# Fitting a minibinder to a ParB/Sulfiredoxin domain-containing protein

A helical leucine, surrounded by small hydrophobic side chains and a rim of charges, marks the binding site on this target, a ParB/Sulfiredoxin domain-containing protein from Methylobacterium. All structures and binding effects described here are predicted by computation, not measured in a laboratory.

Target sequence: MSDLDCVHLPIAVLRPTEEILPSRVREVVAMVLEEDAWTQPICIEGTAHALLDGHHRLAAAIALGLARVPVYVFDYADVELLSWRAHIAPTRQEVLARARSGQLYPYKTTRHVFPPRPACTVSLGDLRMPIAPRRAFIA

Starting minibinder, 83 residues: MKIEFRKKGNLIIVEDDKGITAFIKPKKKKFKELGIDIKKLIKTIKDYIKKNGLEIDADELAKELRKKLKISEKDGFEIVVMS

The binder lays four strands across the site. Its L11, F23, V80 and M82 cover a patch formed by target V29, A30, L33, A63 and L64. Around the edge, binder K8 meets target E34, binder I20 rests on target R26, and binder K25 and E78 form salt bridges with target D36 and R128, respectively. Each mutant is made from and compared with the incumbent, the best design so far.

## E78S

What happens when a small, neutral serine replaces this strand 4 glutamate? Predicted affinity falls. Binder E78 pairs with target R128, and serine has no charge to offer. The lost salt bridge is the likely cause, although the mutant cannot be placed reliably on the target.

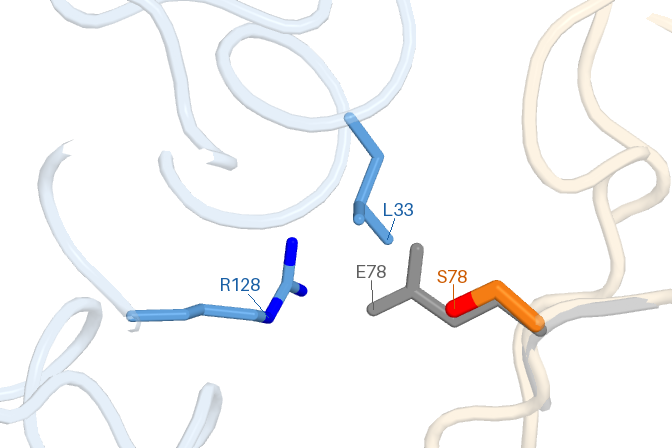
E78S is overlaid on the earlier pose near target L33 and R128, with the old side chain gray, the new one orange and target residues blue. Only one of the repeated predictions is pictured each time, with dashes for its possible hydrogen bonds; the discussion ignores those that don't recur across predictions.

## M82Q

Can glutamine stand in for methionine near the end of strand 4? The replacement is expected to reduce affinity sharply. Binder M82 lies against target R26, V29 and A63, whereas the mutant has no dependable binding geometry. Glutamine is similar in length, so the trouble is probably its polar amide among hydrophobic neighbors.

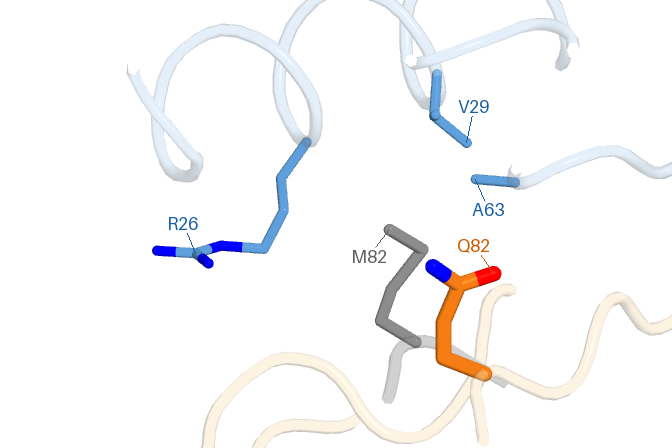
M82Q is shown with target R26, V29 and A63.

## L11F

How does an aromatic ring fare on strand 2? The modelled interaction gets much weaker. Binder L11 fits against target A30 and L33, where a bulky, rigid phenylalanine may lack room. No convincing complex emerges to confirm this.

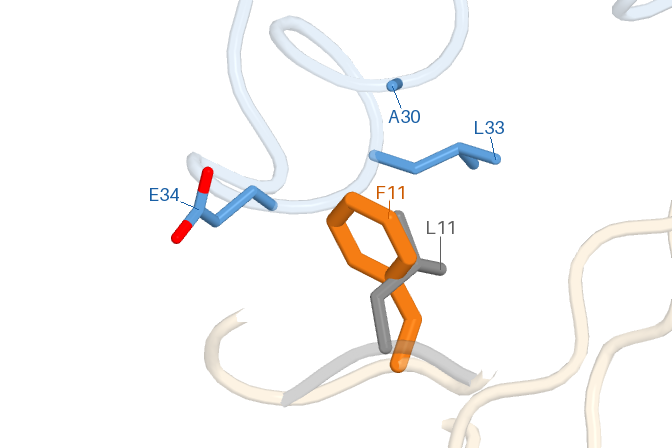
L11F is overlaid on the earlier pose beside target A30, L33 and E34.

## K8R

Does it matter which positive residue sits on strand 1? Arginine is expected to enhance affinity, and K8R becomes the incumbent. The lysine only leans on target E34, while arginine keeps that contact and forms salt bridges with both E27 and E34. Its broad guanidinium group seems suited to spanning these glutamates, two helical turns apart. Binder L11 also gains contact with target E34.

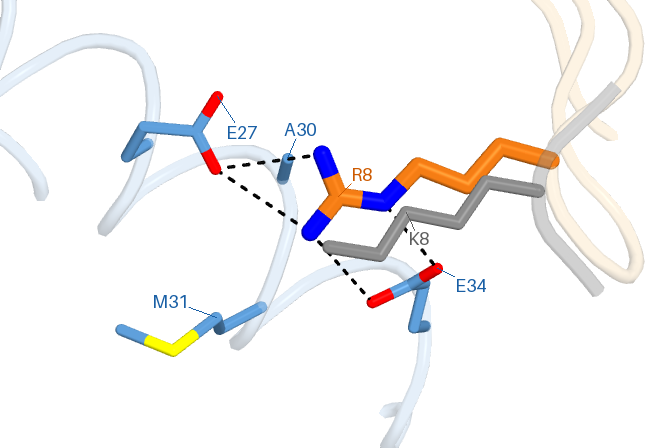
K8R appears with target E27, A30, M31 and E34.

## L11V

What about a smaller side chain on strand 2? Valine is expected to hurt. It still touches target L33 and E34 but loses A30, which binder R8 now contacts instead. Together with L11F, this suggests that leucine offers enough reach without excess bulk.

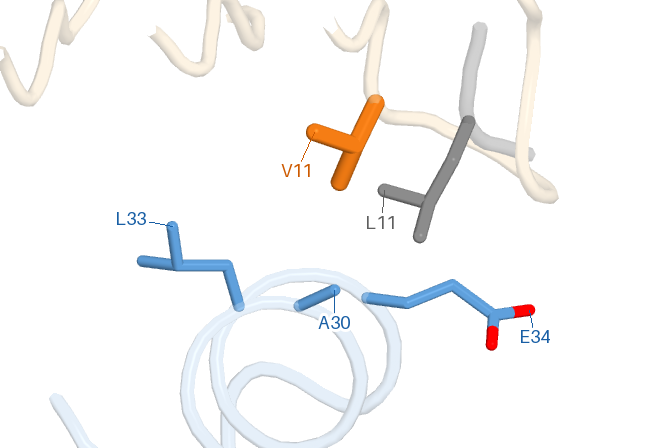
L11V is drawn beside target A30, L33 and E34.

## F23E

What follows when glutamate replaces the ring on strand 3? Predicted affinity falls steeply. Binder F23 covers target V29, A30 and L33, and without it the binder finds no well-defined position. Glutamate presumably both sacrifices hydrophobic contact and puts a charge where it would have to shed water.

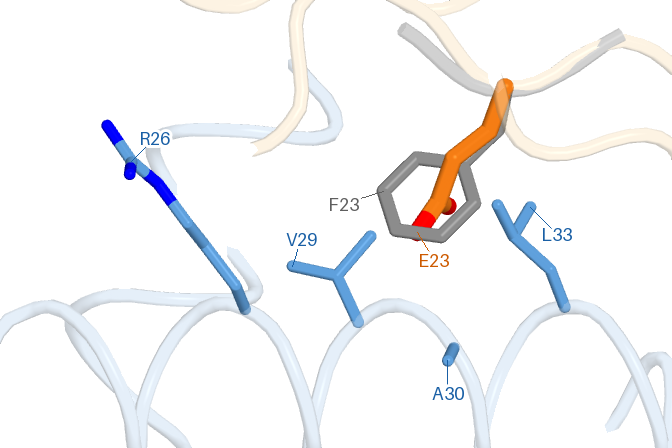
F23E is overlaid on the earlier pose with target R26, V29, A30 and L33.

## K25R/A58V

How do arginine on strand 3 and valine in helix 2 perform together? The pair is predicted to be beneficial, and both replacements are carried forward. Binder R25 preserves the lysine's packing against target L33 and its salt bridge to D36, and adds a hydrogen bond to the L33 backbone. It also comes close to the like charge of target R128, and binder V80 loses touch with L33.

Binder position 58 makes no lasting target contact before or after. The new hydrogen bond is a plausible explanation, but neither replacement is tested alone, so neither can take the credit.

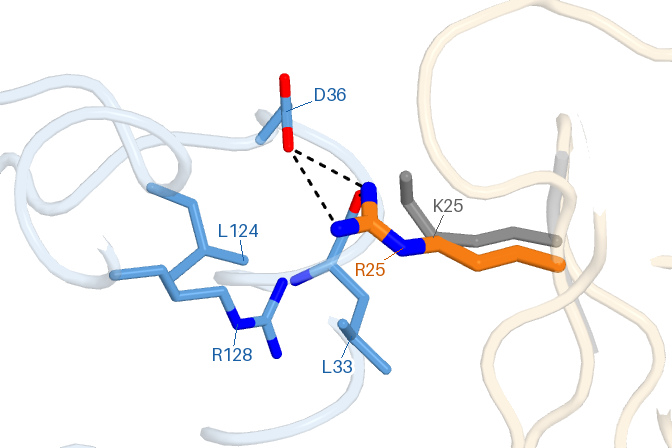
K25R is shown among target L33, D36, L124 and R128.

## R25Y

Could tyrosine serve at the same strand 3 position? It is predicted to be strongly deleterious. Tyrosine can donate a hydrogen bond but cannot reproduce arginine's salt bridge with target D36, which may be why the mutant has no reliable placement.

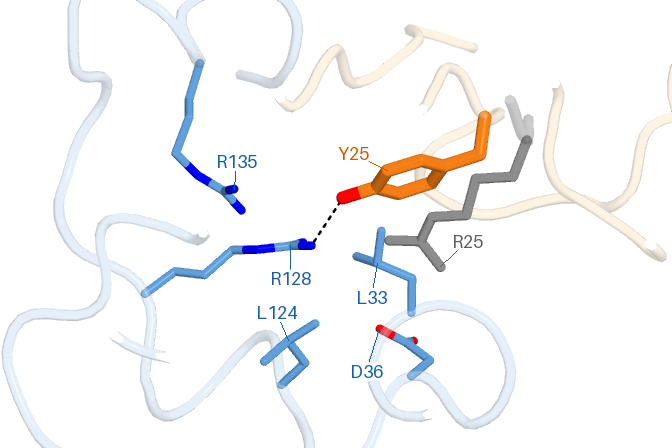
R25Y appears with target L33, D36, L124, R128 and R135.

## M82I

What does a branched hydrophobic residue do in place of the strand 4 methionine? It is predicted to be roughly neutral, so the incumbent keeps M82. Isoleucine touches the same target residues, R26, V29 and A63, suggesting that nonpolar character matters more than exact shape. Elsewhere, target R26 trades its contacts with binder I20 for ones with G19, T21 and F23, and binder L11 leaves target E34.

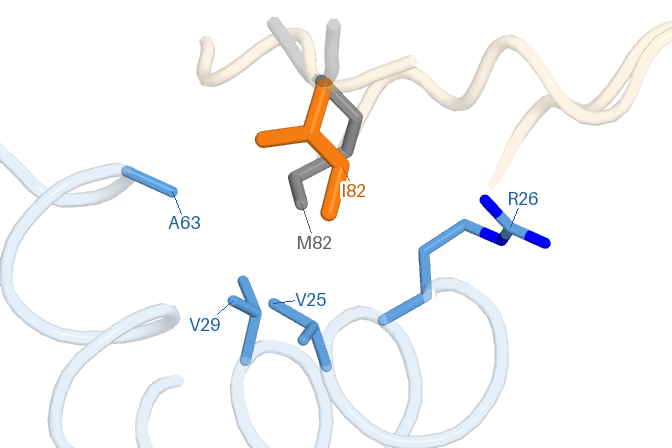
M82I is drawn with target V25, R26, V29 and A63.

## R25I

And isoleucine at binder position 25? The modelled interaction weakens greatly. Its hydrocarbon side chain can supply neither arginine's salt bridge to target D36 nor its hydrogen bond to the L33 backbone. Those losses are the probable cause, though the mutant's own contacts remain uncertain.

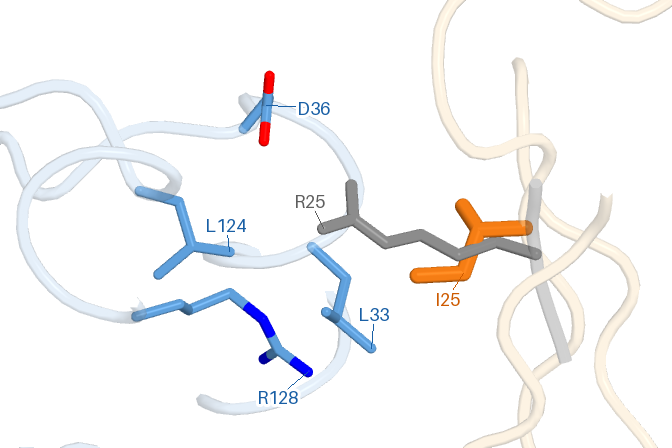
R25I is shown near target L33, D36, L124 and R128.

## V80A

How does the design respond to trimming a strand 4 valine to alanine? Predicted affinity drops a long way. Binder V80 rests against target L64, and alanine may be too short to fill that space. The mutant yields no trustworthy arrangement with the target.

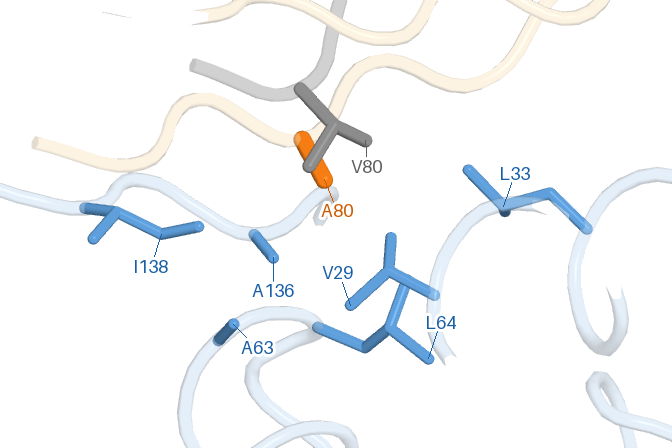
V80A appears with target residues including V29, L33, A63 and L64.

## M82E

What is the effect of a negative charge at binder position 82? It is expected to hurt badly. Methionine's contacts with target R26, V29 and A63 give way to an uncertain complex. Although R26 could in principle pair with glutamate, the glutamine, isoleucine and glutamate mutants together point to a preference for nonpolar side chains.

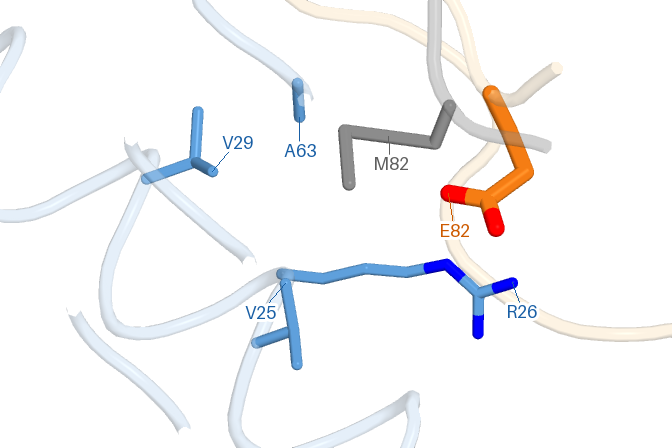
M82E is overlaid on the earlier pose beside target V25, R26, V29 and A63.

## K18M

Does exchanging a loop lysine for methionine make a difference? The replacement is expected to reduce affinity. Binder K18 only grazes target R26, and methionine makes no persistent contact, so the contacts do not explain the result.

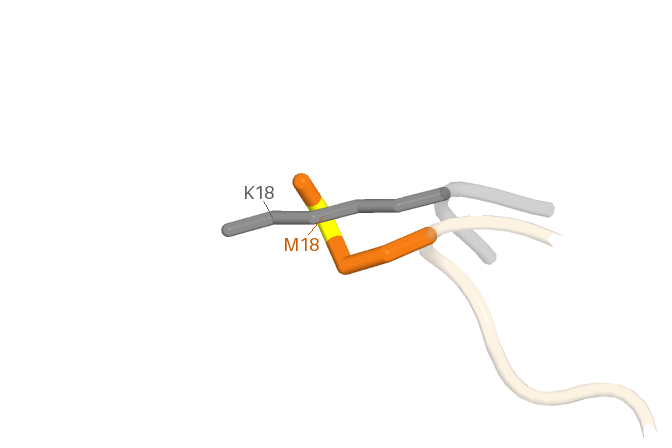
K18M is shown with no target residue near enough to draw.

## R25F

How does phenylalanine compare with the strand 3 arginine? Predicted affinity is far lower. The ring still lies against target L33, but the backbone hydrogen bond and the salt bridge to D36 disappear, and the binder shifts on the target. Removing the like charge near target R128 apparently cannot make up for them.

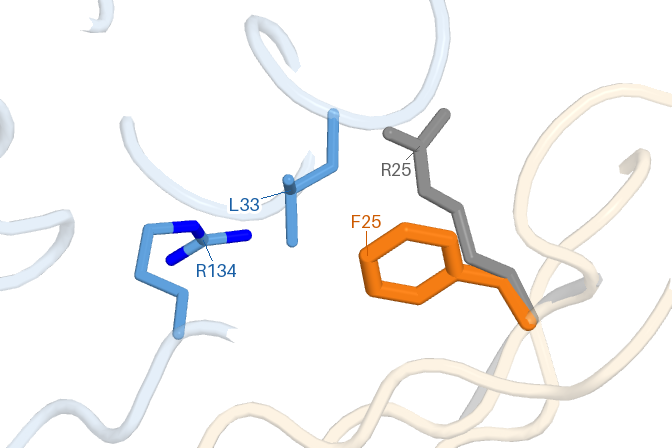
R25F is shown near target L33 and R134, with the old binder overlaid on the new pose.

## R8V

What if valine takes over from the strand 1 arginine? The modelled interaction becomes much weaker. A short, uncharged side chain cannot bridge target E27 and E34 as binder R8 does, which probably explains why no clear binding mode emerges.

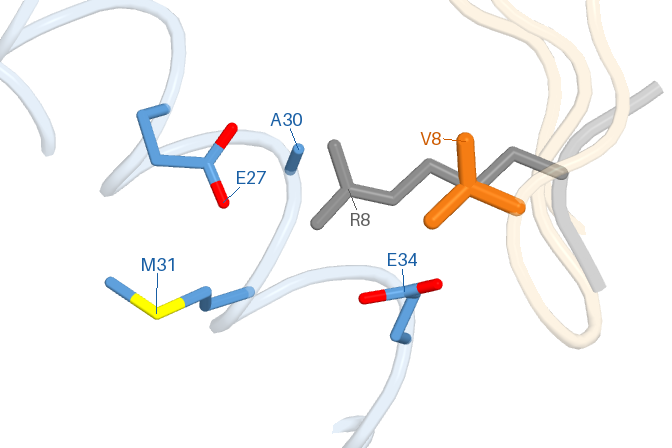
R8V is overlaid on the earlier pose with target E27, A30, M31 and E34.

## E78D

What comes of shortening the strand 4 acid by one carbon? Predicted affinity rises, and E78D joins the incumbent. Aspartate keeps the salt bridge with target R128. Binder V80 regains contact with target L33, while a backbone hydrogen bond between binder S83 and target R26 is lost. The shorter side chain may hold the charge pair with less flexibility and let the strand settle more snugly.

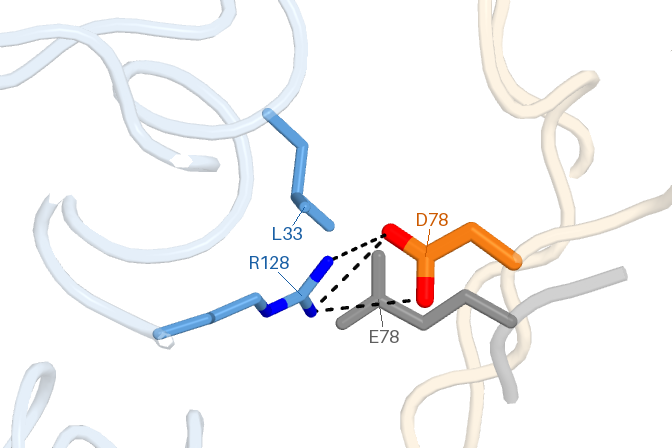
E78D is drawn beside target L33 and R128.

## R25E

What does reversing the charge at binder position 25 do? It is predicted to be highly deleterious. Glutamate might seem a partner for target R128, but it cannot donate arginine's hydrogen bond to the L33 backbone and would probably repel D36. The mutant's position on the target is unresolved.

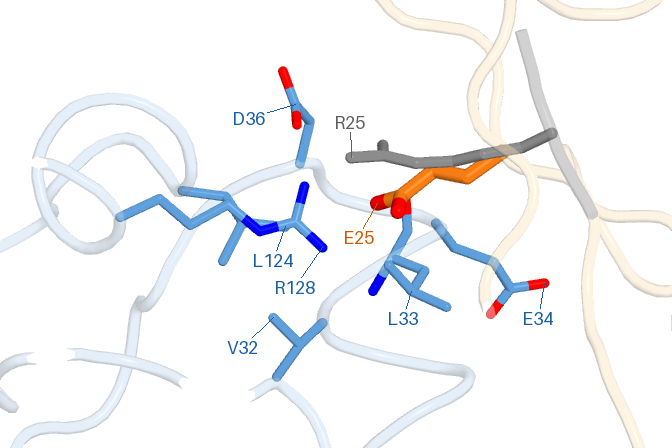
R25E is overlaid on the earlier pose near target residues including L33, D36 and R128.

## R8Y

Is a large, polar aromatic residue an option on strand 1? Tyrosine is expected to reduce affinity greatly. It has no charge to replace the salt bridges from binder R8 to target E27 and E34, and the complex is poorly defined. Size alone does not appear to be enough here.

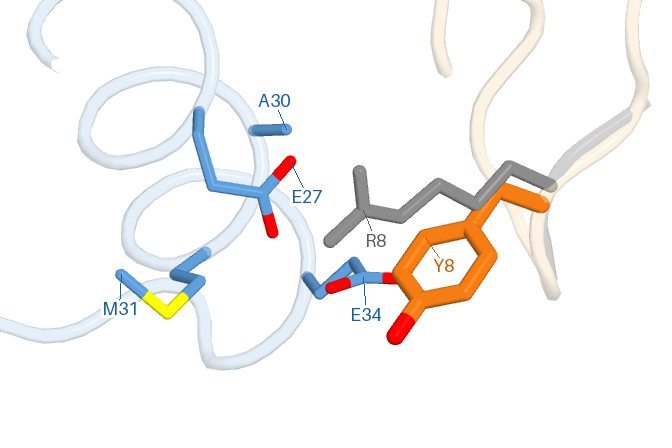
R8Y is overlaid on the earlier pose beside target E27, A30, M31 and E34.

## I20W

What happens when tryptophan replaces a loop isoleucine? The modelled interaction gets stronger, and I20W is kept. Binder I20 lies against target R26 and makes a backbone hydrogen bond to it, yet W20 has no stable target contact. Instead, binder T21 and F23 now meet R26 and binder R8 reaches target A30, while binder L11 loses target E34. The benefit may be indirect, through a change in how the loop sits, but M82I produces similar contacts without a gain, so the cause is uncertain.

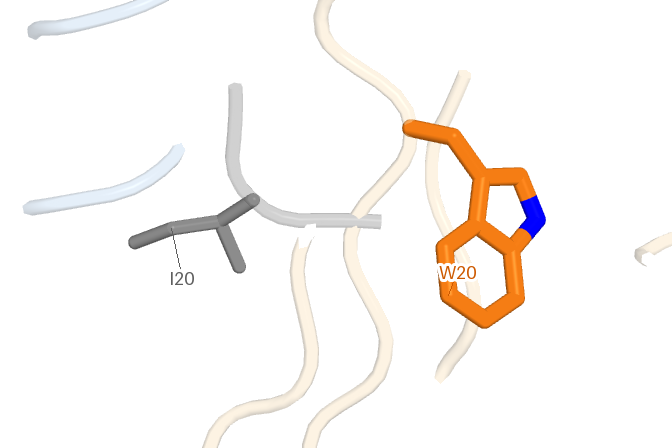
I20W is shown with the old binder overlaid on the new pose and no target residue near enough to draw.

## The resulting design

The best design overall is K8R/I20W/K25R/A58V/E78D. It is predicted to bind far better than the starting design, and its interface is modelled with confidence.

Final sequence: MKIEFRKRGNLIIVEDDKGWTAFIRPKKKKFKELGIDIKKLIKTIKDYIKKNGLEIDVDELAKELRKKLKISEKDGFDIVVMS

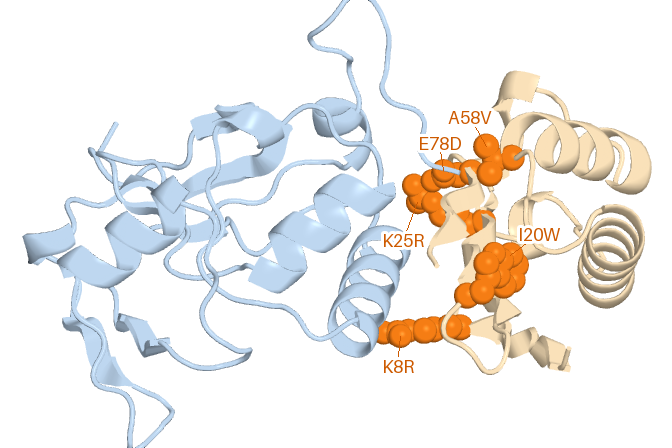
The whole final complex shows the target in pale blue, the binder in pale orange and side chains that differ from the start as orange spheres.

## What this target wants from a binder

The predictions favor a closely fitted hydrophobic center. Binder F23 covers target V29, A30 and L33, leucine suits position 11 better than valine or phenylalanine, and V80 reaches target L64. Binder position 82 accepts methionine or isoleucine. Avoid glutamate at 23 or 82, glutamine at 82 and alanine at 80.

At the rim, the predictions favor complementary charges: arginine at binder position 8 for target E27 and E34, arginine at 25 for target D36 and the L33 backbone, and an acid at 78, preferably aspartate, for target R128. Every tested replacement that removes or reverses one of these charges lowers predicted affinity, though the advantage of arginine over lysine at 25 is seen only alongside A58V. In the binder loop near target R26, the predictions favor keeping K18 and placing tryptophan at 20, for reasons that direct contacts leave open.